Antibody recognition of a cysteine dioxygenase

The target is cysteine dioxygenase from Streptomyces massasporeus: MAPPQEHPGTVAEFVGLARSLAADRSQWEHLVRYDAAGRWYHRLRAGPGYEVWLLTWVPGQGSGLHNHGRSSGVLTVLAGTLTERTDVGRRVLRPGAQRVFAPGSVHQIDNDTLQPAVSLHVYHPALTPMPTHPAAHGEAHTQPGPVTA

The starting binder is an antibody Fv, with VH and VL each numbered sequentially: VH: DVQLQESGPSLVKPSQTLSLTCSVTGDSITSDSWSWIRKFPGNRLEYMGYVDFDGDTYYNPSLKSRISITRDTSKNQYYLDLNSVTTEDTATYYCANDDHGYWGQGTLVTVSA VL: DIVLTQSPATLSVTPGNSVSLSCRASQSISLILHWYQQKSHESPRLLIKAADILESGIPSRFSGSGSGTDFTLSINSVETEDFGMYFCQQSFKYPYTFGGGTKLEIK

All structures and binding effects described here are predicted by computation, not measured in the laboratory.

Round 1 makes the mutation VL S30I in CDR-L1, where the serine only grazes the target's Tyr34, Asp35, Ala36 and Val58. In silico, the variant's affinity improves over the starting design. The isoleucine packs against Tyr34 and Ala36, although VL Tyr96 loses a hydrogen bond to the target's Gln115. A larger nonpolar side chain probably buries surface that serine leaves exposed. This variant becomes the baseline, the design on which further mutations are made.

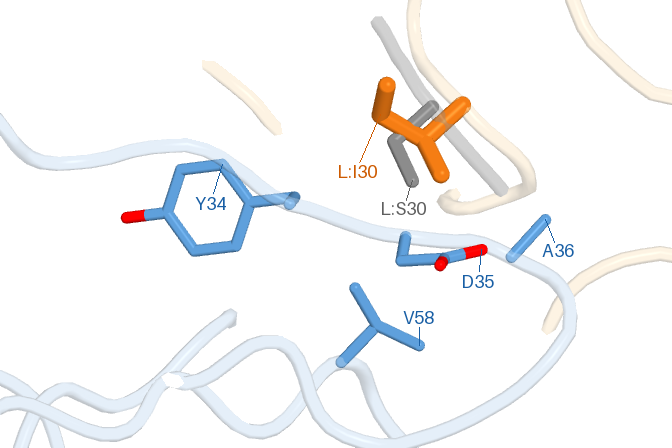
VL S30I beside Tyr34, Asp35, Ala36 and Val58, with the old side chain gray, the new one orange and target residues blue. Throughout, dashed lines are the polar contacts of just the one model drawn; the text counts only contacts that most of the models share.

Round 2 tries VL I30A/K49T. VL Ile30 rests on the target's Tyr34 and Ala36, and the framework residue VL Lys49 on its Leu114. The predicted consequence is that binding worsens sharply. Threonine keeps the Leu114 contact, whereas alanine scarcely reaches its neighbors. Lost packing at position 30 would agree with round 1, but the lysine replacement may contribute too. The baseline stands.

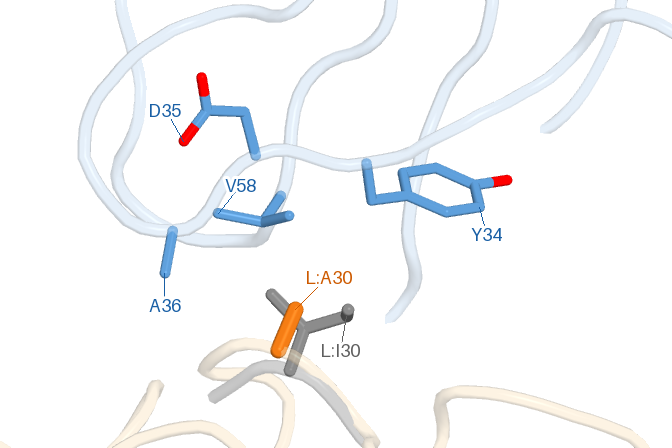
VL I30A near the target's Tyr34, Asp35, Ala36 and Val58.

Round 3 combines VH H100Y with VL F92V. The histidine, in CDR-H3, brushes the target's Asp112 and Leu114, while the phenylalanine, in CDR-L3, packs against its Tyr34. With this pair included, the binder is expected to track the baseline closely. VH Tyr100 packs on Asp112 and Thr113, and VL Lys49 gains a hydrogen bond to the Asp112 backbone, but VL Val92 has no lasting contact. Gain and loss may cancel, and neither mutation is kept.

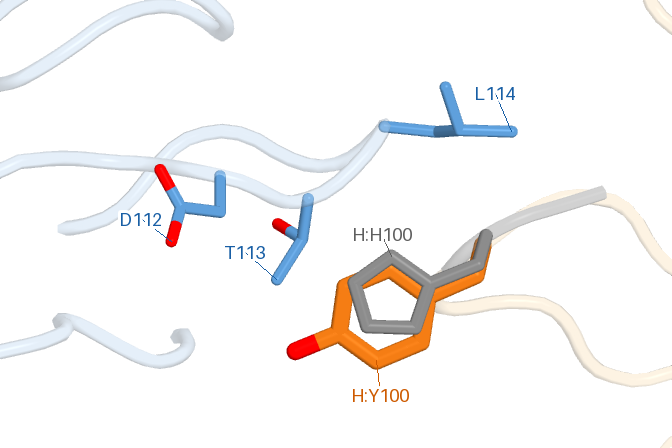
VH H100Y with the target's Asp112, Thr113 and Leu114.

Round 4 pairs VH D99F with VL S91A. The aspartate forms a salt bridge with the target's Arg94, packs on Thr113 and shares a backbone-to-backbone hydrogen bond with Leu114, whose backbone also bonds to the serine. Computed affinity falls far below the baseline. Phenylalanine retains the backbone bond and lies against Thr81 and Thr113, but the salt bridge is gone, and alanine makes only glancing contacts. Removing two polar interactions with little in return is a plausible cause, and the pair is discarded.

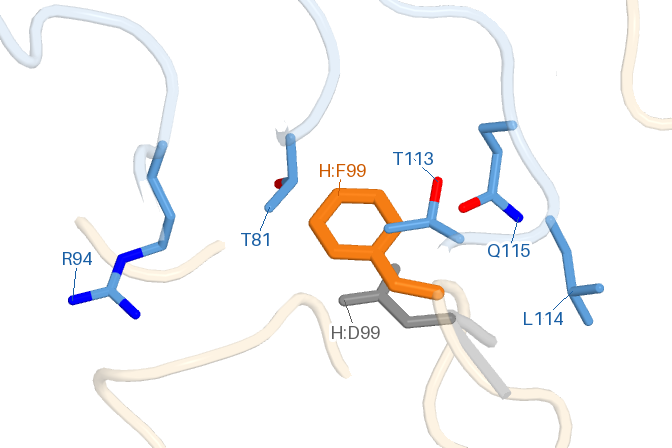
VH D99F among the target's Thr81, Arg94, Thr113, Leu114 and Gln115.

Round 5 joins VH D32S and VL I32L, one in each chain's first CDR. The aspartate lightly touches the target's Arg94, and the isoleucine sits on Val58, Pro59 and Pro116. In the model, binding worsens. Serine makes no steady contact, and leucine keeps the prolines but loses Val58. Hydrogen bonding around the target's Gln115 is rearranged and extended, yet VL Ile30 slips off Ala36 and VL Phe92 off Tyr34. Leucine's different branching may unsettle this nonpolar patch, though removing an acid near Arg94 could also matter. The baseline is unchanged.

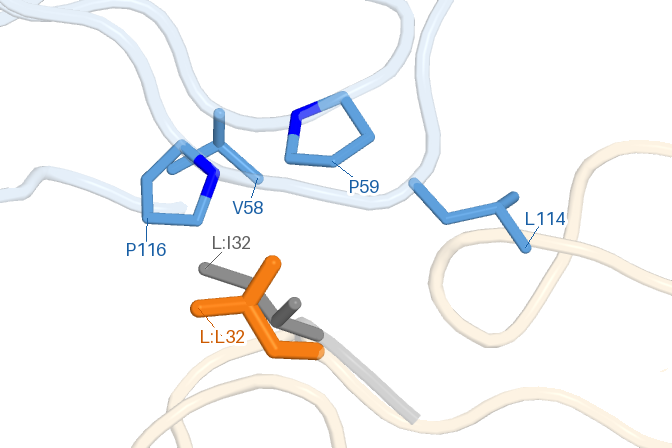
VL I32L against the target's Val58, Pro59, Leu114 and Pro116.

Round 6 introduces VH S31Y/D98M and VL Y96T. VH Ser31 and VH Asp98 make backbone hydrogen bonds with the target's Arg94 and Gln115, respectively, and VL Tyr96 packs on Gln115. Carrying all three mutations, the binder is predicted to underperform the baseline by a wide margin. Methionine preserves its backbone bond, and VH His100 settles against Thr113, but VH Tyr31 barely meets Arg94 and VL Thr96 loses touch with the target. Either loss could explain the result, and the set is dropped.

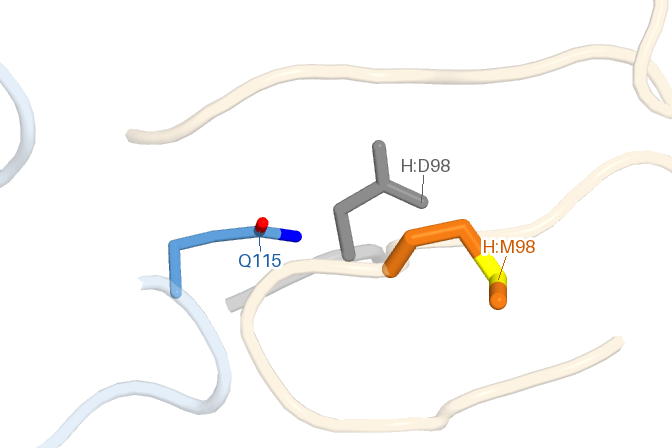
VH D98M beside the target's Gln115.

Round 7 tests VH S33D/D99N. The serine has no regular partner on the target, while the aspartate still engages Arg94, Thr113 and the Leu114 backbone. In silico, affinity rises above the baseline. VH Asn99 gives up the salt bridge, keeps the other two contacts and hydrogen-bonds to Gln115. VL Tyr96 regains its bond to that glutamine as VH Asp98 loses one. The salt bridge is apparently dispensable here, perhaps because a neutral amide is cheaper to bury. VH Asp33 makes no steady contact, but an indirect contribution cannot be excluded. Both mutations enter the baseline.

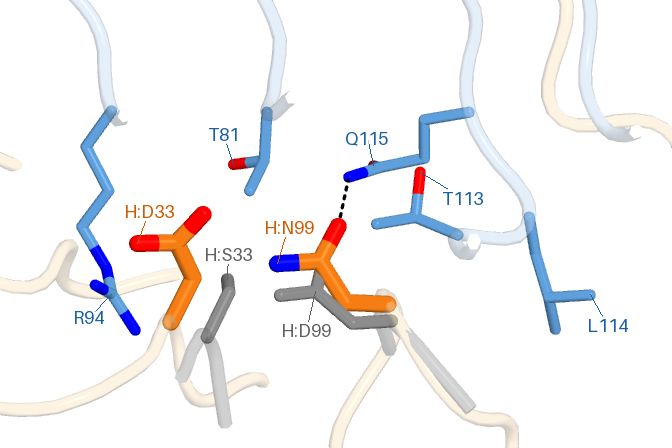
VH S33D/D99N with the target's Thr81, Arg94, Thr113, Leu114 and Gln115.

Round 8 makes VH F53L/N99Y. The phenylalanine, in CDR-H2, covers the target's Arg94 and Pro95, and the asparagine contacts Thr113, Leu114 and Gln115. The predicted effect is weaker binding. Leucine reaches only Arg94. Tyrosine keeps the backbone bond, packs on Thr81, Thr113 and Gln115, and hydrogen-bonds to Thr81 in place of Gln115. Its added bulk seems not to repay the lost proline contact and glutamine bond, so the baseline remains.

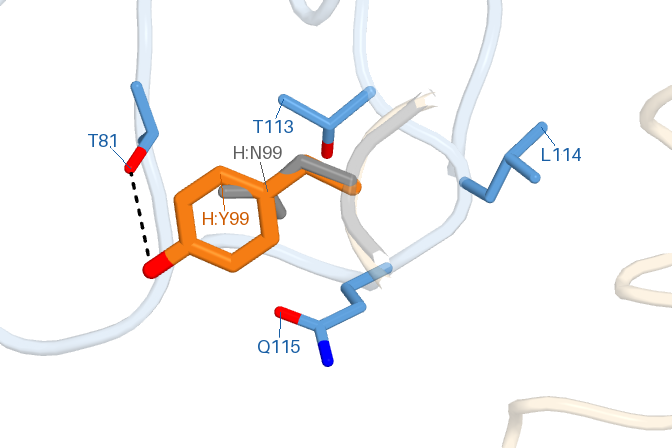
VH N99Y among the target's Thr81, Thr113, Leu114 and Gln115.

Round 9 applies VL I30M/I53D/F92I. VL Ile30 packs on the target's Tyr34 and Ala36, VL Ile53 skims Pro59 and Gly60, and VL Phe92 also leans on Tyr34. With these mutations, the binder is expected to fall well short of the baseline. Methionine holds Tyr34 but not Ala36, aspartate has no stable contact, and VL Ile92 leaves Tyr34 and merely brushes Pro116. Thinner nonpolar packing at all three sites is the likely cost, and none of the changes is retained.

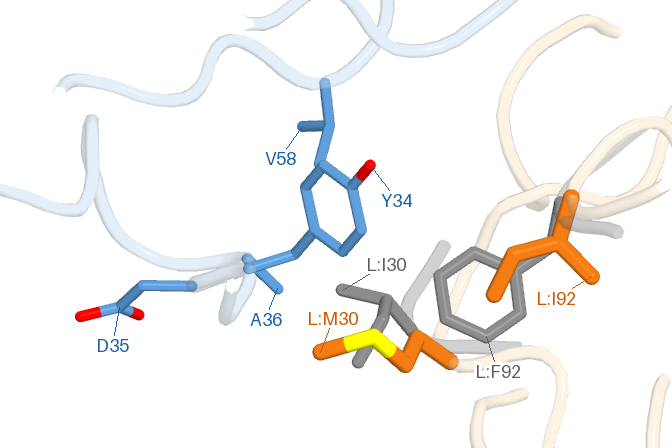
VL I30M/F92I near the target's Tyr34, Asp35, Ala36 and Val58.

Round 10 examines VH S31Q/F53M. The serine makes a backbone hydrogen bond with the target's Arg94, and the phenylalanine spans Arg94 and Pro95. Modelled affinity declines relative to the baseline. Glutamine still hydrogen-bonds to Arg94, but methionine, like leucine before it, misses Pro95. The repetition suggests that a flat ring suits this proline, although neither replacement is tested alone. The pair is set aside.

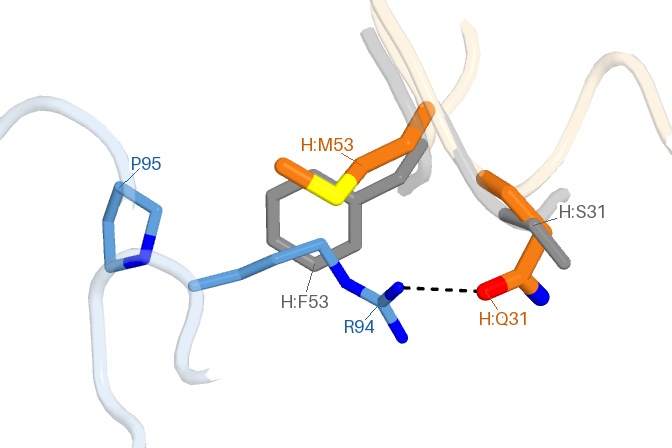
VH S31Q/F53M at the target's Arg94 and Pro95.

Round 11 brings in VL D52S/F92L. The aspartate, in CDR-L2, has no consistent target contact, and the phenylalanine packs against the target's Tyr34. Binding is predicted to improve. Serine likewise stays clear of the target, and leucine preserves the Tyr34 contact that valine and isoleucine lost. The contacts do not explain the gain, which could reflect a subtler fit or the removal of a charge. Both mutations join the baseline.

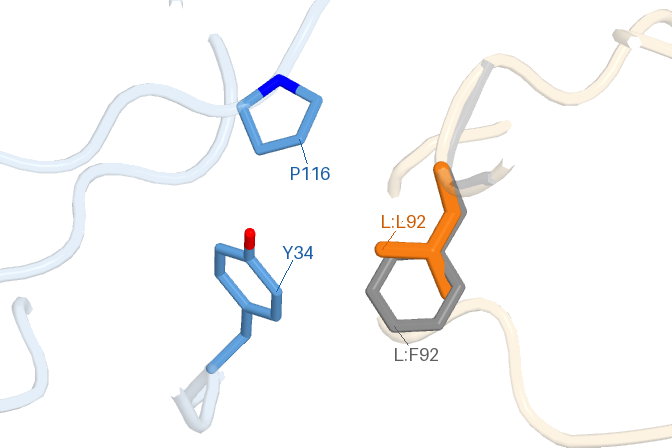
VL F92L with the target's Tyr34 and Pro116.

Round 12 makes VL L31T/S91L/Y96H. VL Leu31 packs on the target's Ala36 and Val58, VL Ser91 bonds to the Leu114 backbone, and VL Tyr96 both packs on and hydrogen-bonds to Gln115. With this set included, the binder is expected to outbind the baseline. Threonine barely touches its neighbors, histidine keeps the Gln115 bond, and VL Leu91 trades a hydrogen bond for packing on Leu114 and Gln115. Leucine may fill space that alanine could not in round 4, possibly helped by the smaller ring at position 96. The three effects cannot be separated, and all three mutations are carried forward.

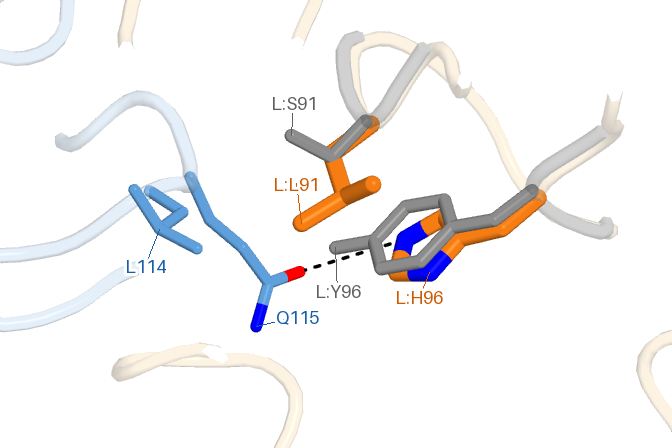
VL S91L/Y96H around the target's Leu114 and Gln115.

Round 13 tries VH F53W/N99L, replacing the phenylalanine on the target's Arg94 and Pro95 and the asparagine along Thr113, Leu114 and Gln115. In silico, affinity drops steeply. The antibody adopts a different pose, with tryptophan against the target's His42 and Arg43, hydrogen-bonded to the latter's backbone, and leucine against Arg45. A larger ring and the loss of a polar amide may together disfavor the original site. The baseline is kept.

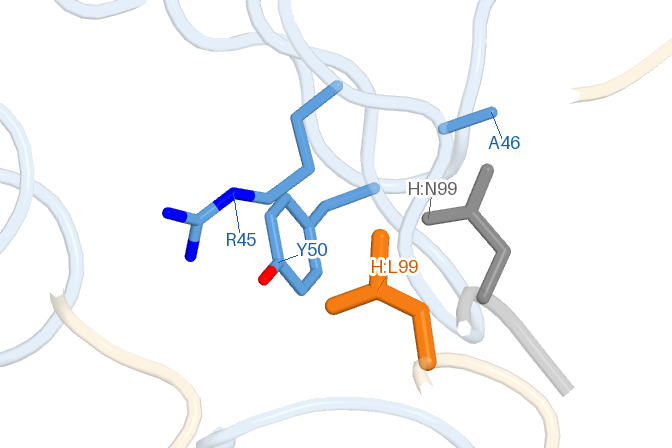
VH N99L near the target's Arg45, Ala46 and Tyr50, with the earlier binder superimposed on the variant's pose.

Round 14 tests VL L92W/Y94N in CDR-L3. The leucine packs on the target's Tyr34, and the tyrosine hydrogen-bonds to its Gln115. Predicted binding becomes much worse. No reliable arrangement of the complex emerges, so new contacts cannot be assigned. Tryptophan might crowd the site, or asparagine be too short to reach Gln115. Neither is adopted.

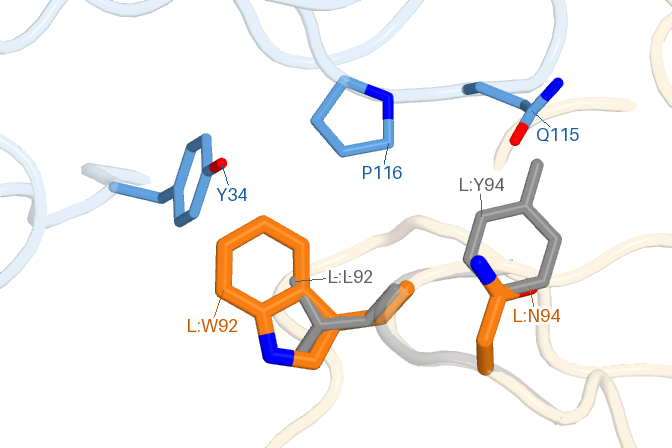
VL L92W/Y94N superimposed on the baseline pose, with the target's Tyr34, Gln115 and Pro116.

Round 15 couples VH S31D with VL T31I. The serine has its backbone bond with the target's Arg94, and the threonine lies just within reach of Ala36 and Val58. The resulting binder is expected to perform about as well as the baseline. Aspartate maintains the backbone bond, and isoleucine restores packing on Ala36 and Val58. Together with round 12, this suggests that packing from VL position 31 adds little. The baseline stays as it is.

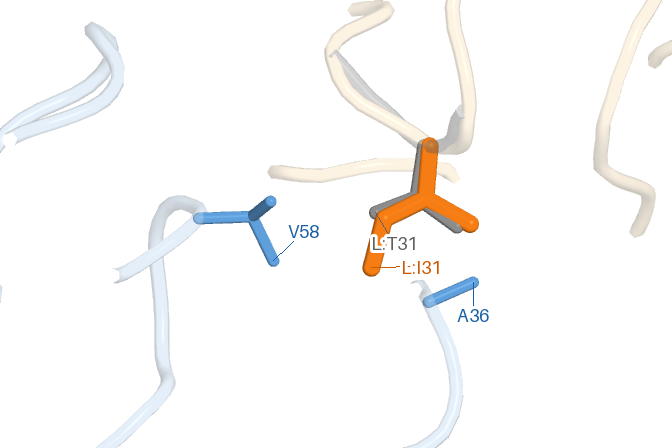
VL T31I beside the target's Ala36 and Val58.

Round 16 combines VH F53P with VL I32M/I53W. VH Phe53 covers the target's Arg94 and Pro95, VL Ile32 packs on Val58, Pro59 and Pro116, and VL Ile53 grazes Pro59 and Gly60. Computed affinity is far lower than the baseline's. The model yields no trustworthy pose, leaving the cause uncertain, although two established packing residues are replaced at once and proline may distort CDR-H2. The mutations are not kept.

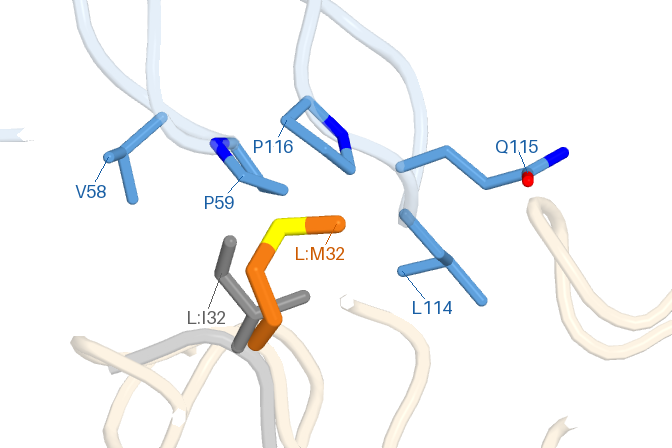
VL I32M superimposed on the baseline pose, with the target's Val58, Pro59, Leu114, Gln115 and Pro116.

The best design is the round 12 baseline, carrying VH S33D/D99N and VL S30I/L31T/D52S/S91L/F92L/Y96H. Its interface is modelled with confidence, and it is predicted to bind far better than the starting antibody. Its sequence is: VH: DVQLQESGPSLVKPSQTLSLTCSVTGDSITSDDWSWIRKFPGNRLEYMGYVDFDGDTYYNPSLKSRISITRDTSKNQYYLDLNSVTTEDTATYYCANDNHGYWGQGTLVTVSA VL: DIVLTQSPATLSVTPGNSVSLSCRASQSIITILHWYQQKSHESPRLLIKAASILESGIPSRFSGSGSGTDFTLSINSVETEDFGMYFCQQLLKYPHTFGGGTKLEIK

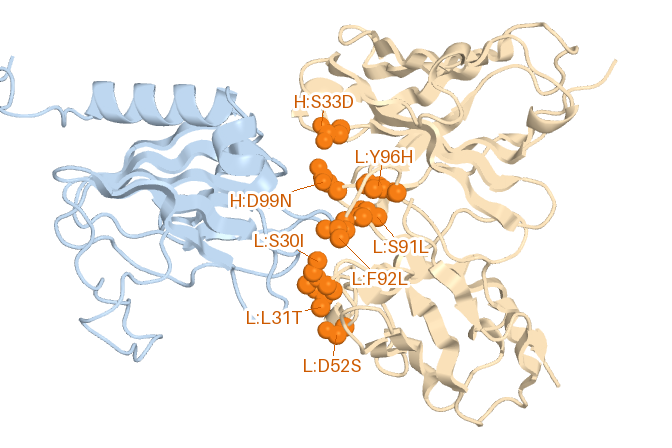
The final complex, with the target pale blue, the binder pale orange and side chains that differ from the start as orange spheres.

The predictions favor a binder that surrounds the target's loop at Thr113 to Pro116 with both packing and hydrogen bonds. Leu114 takes packing from VL His34, Leu46, Lys49 and Leu91, and its backbone bonds to VL His34 and VH Asn99. Gln115 suits neutral polar partners, supplied by VH Asn99, VL Tyr94 and VL His96.

On the flanks, the predictions favor nonpolar side chains of particular shapes: VL Ile30 on the target's Tyr34 and Ala36, VL Leu92 on Tyr34, VL Ile32 on Val58, Pro59 and Pro116, and VH Phe53 on Arg94 and Pro95. The target's Arg94 also lies against VH Asp32 and has a backbone bond with VH Ser31, with no apparent need for a salt bridge from VH position 99. VL position 31 appears tolerant.

They disfavor designs that replace VH Phe53, VL Ile30 or VL Ile32, put a bulky hydrophobic or aromatic residue at VH position 99, or shorten the VL side chains at 94 and 96 until Gln115 is out of reach. These cautions come from combined mutations, so the share belonging to any one position remains an inference.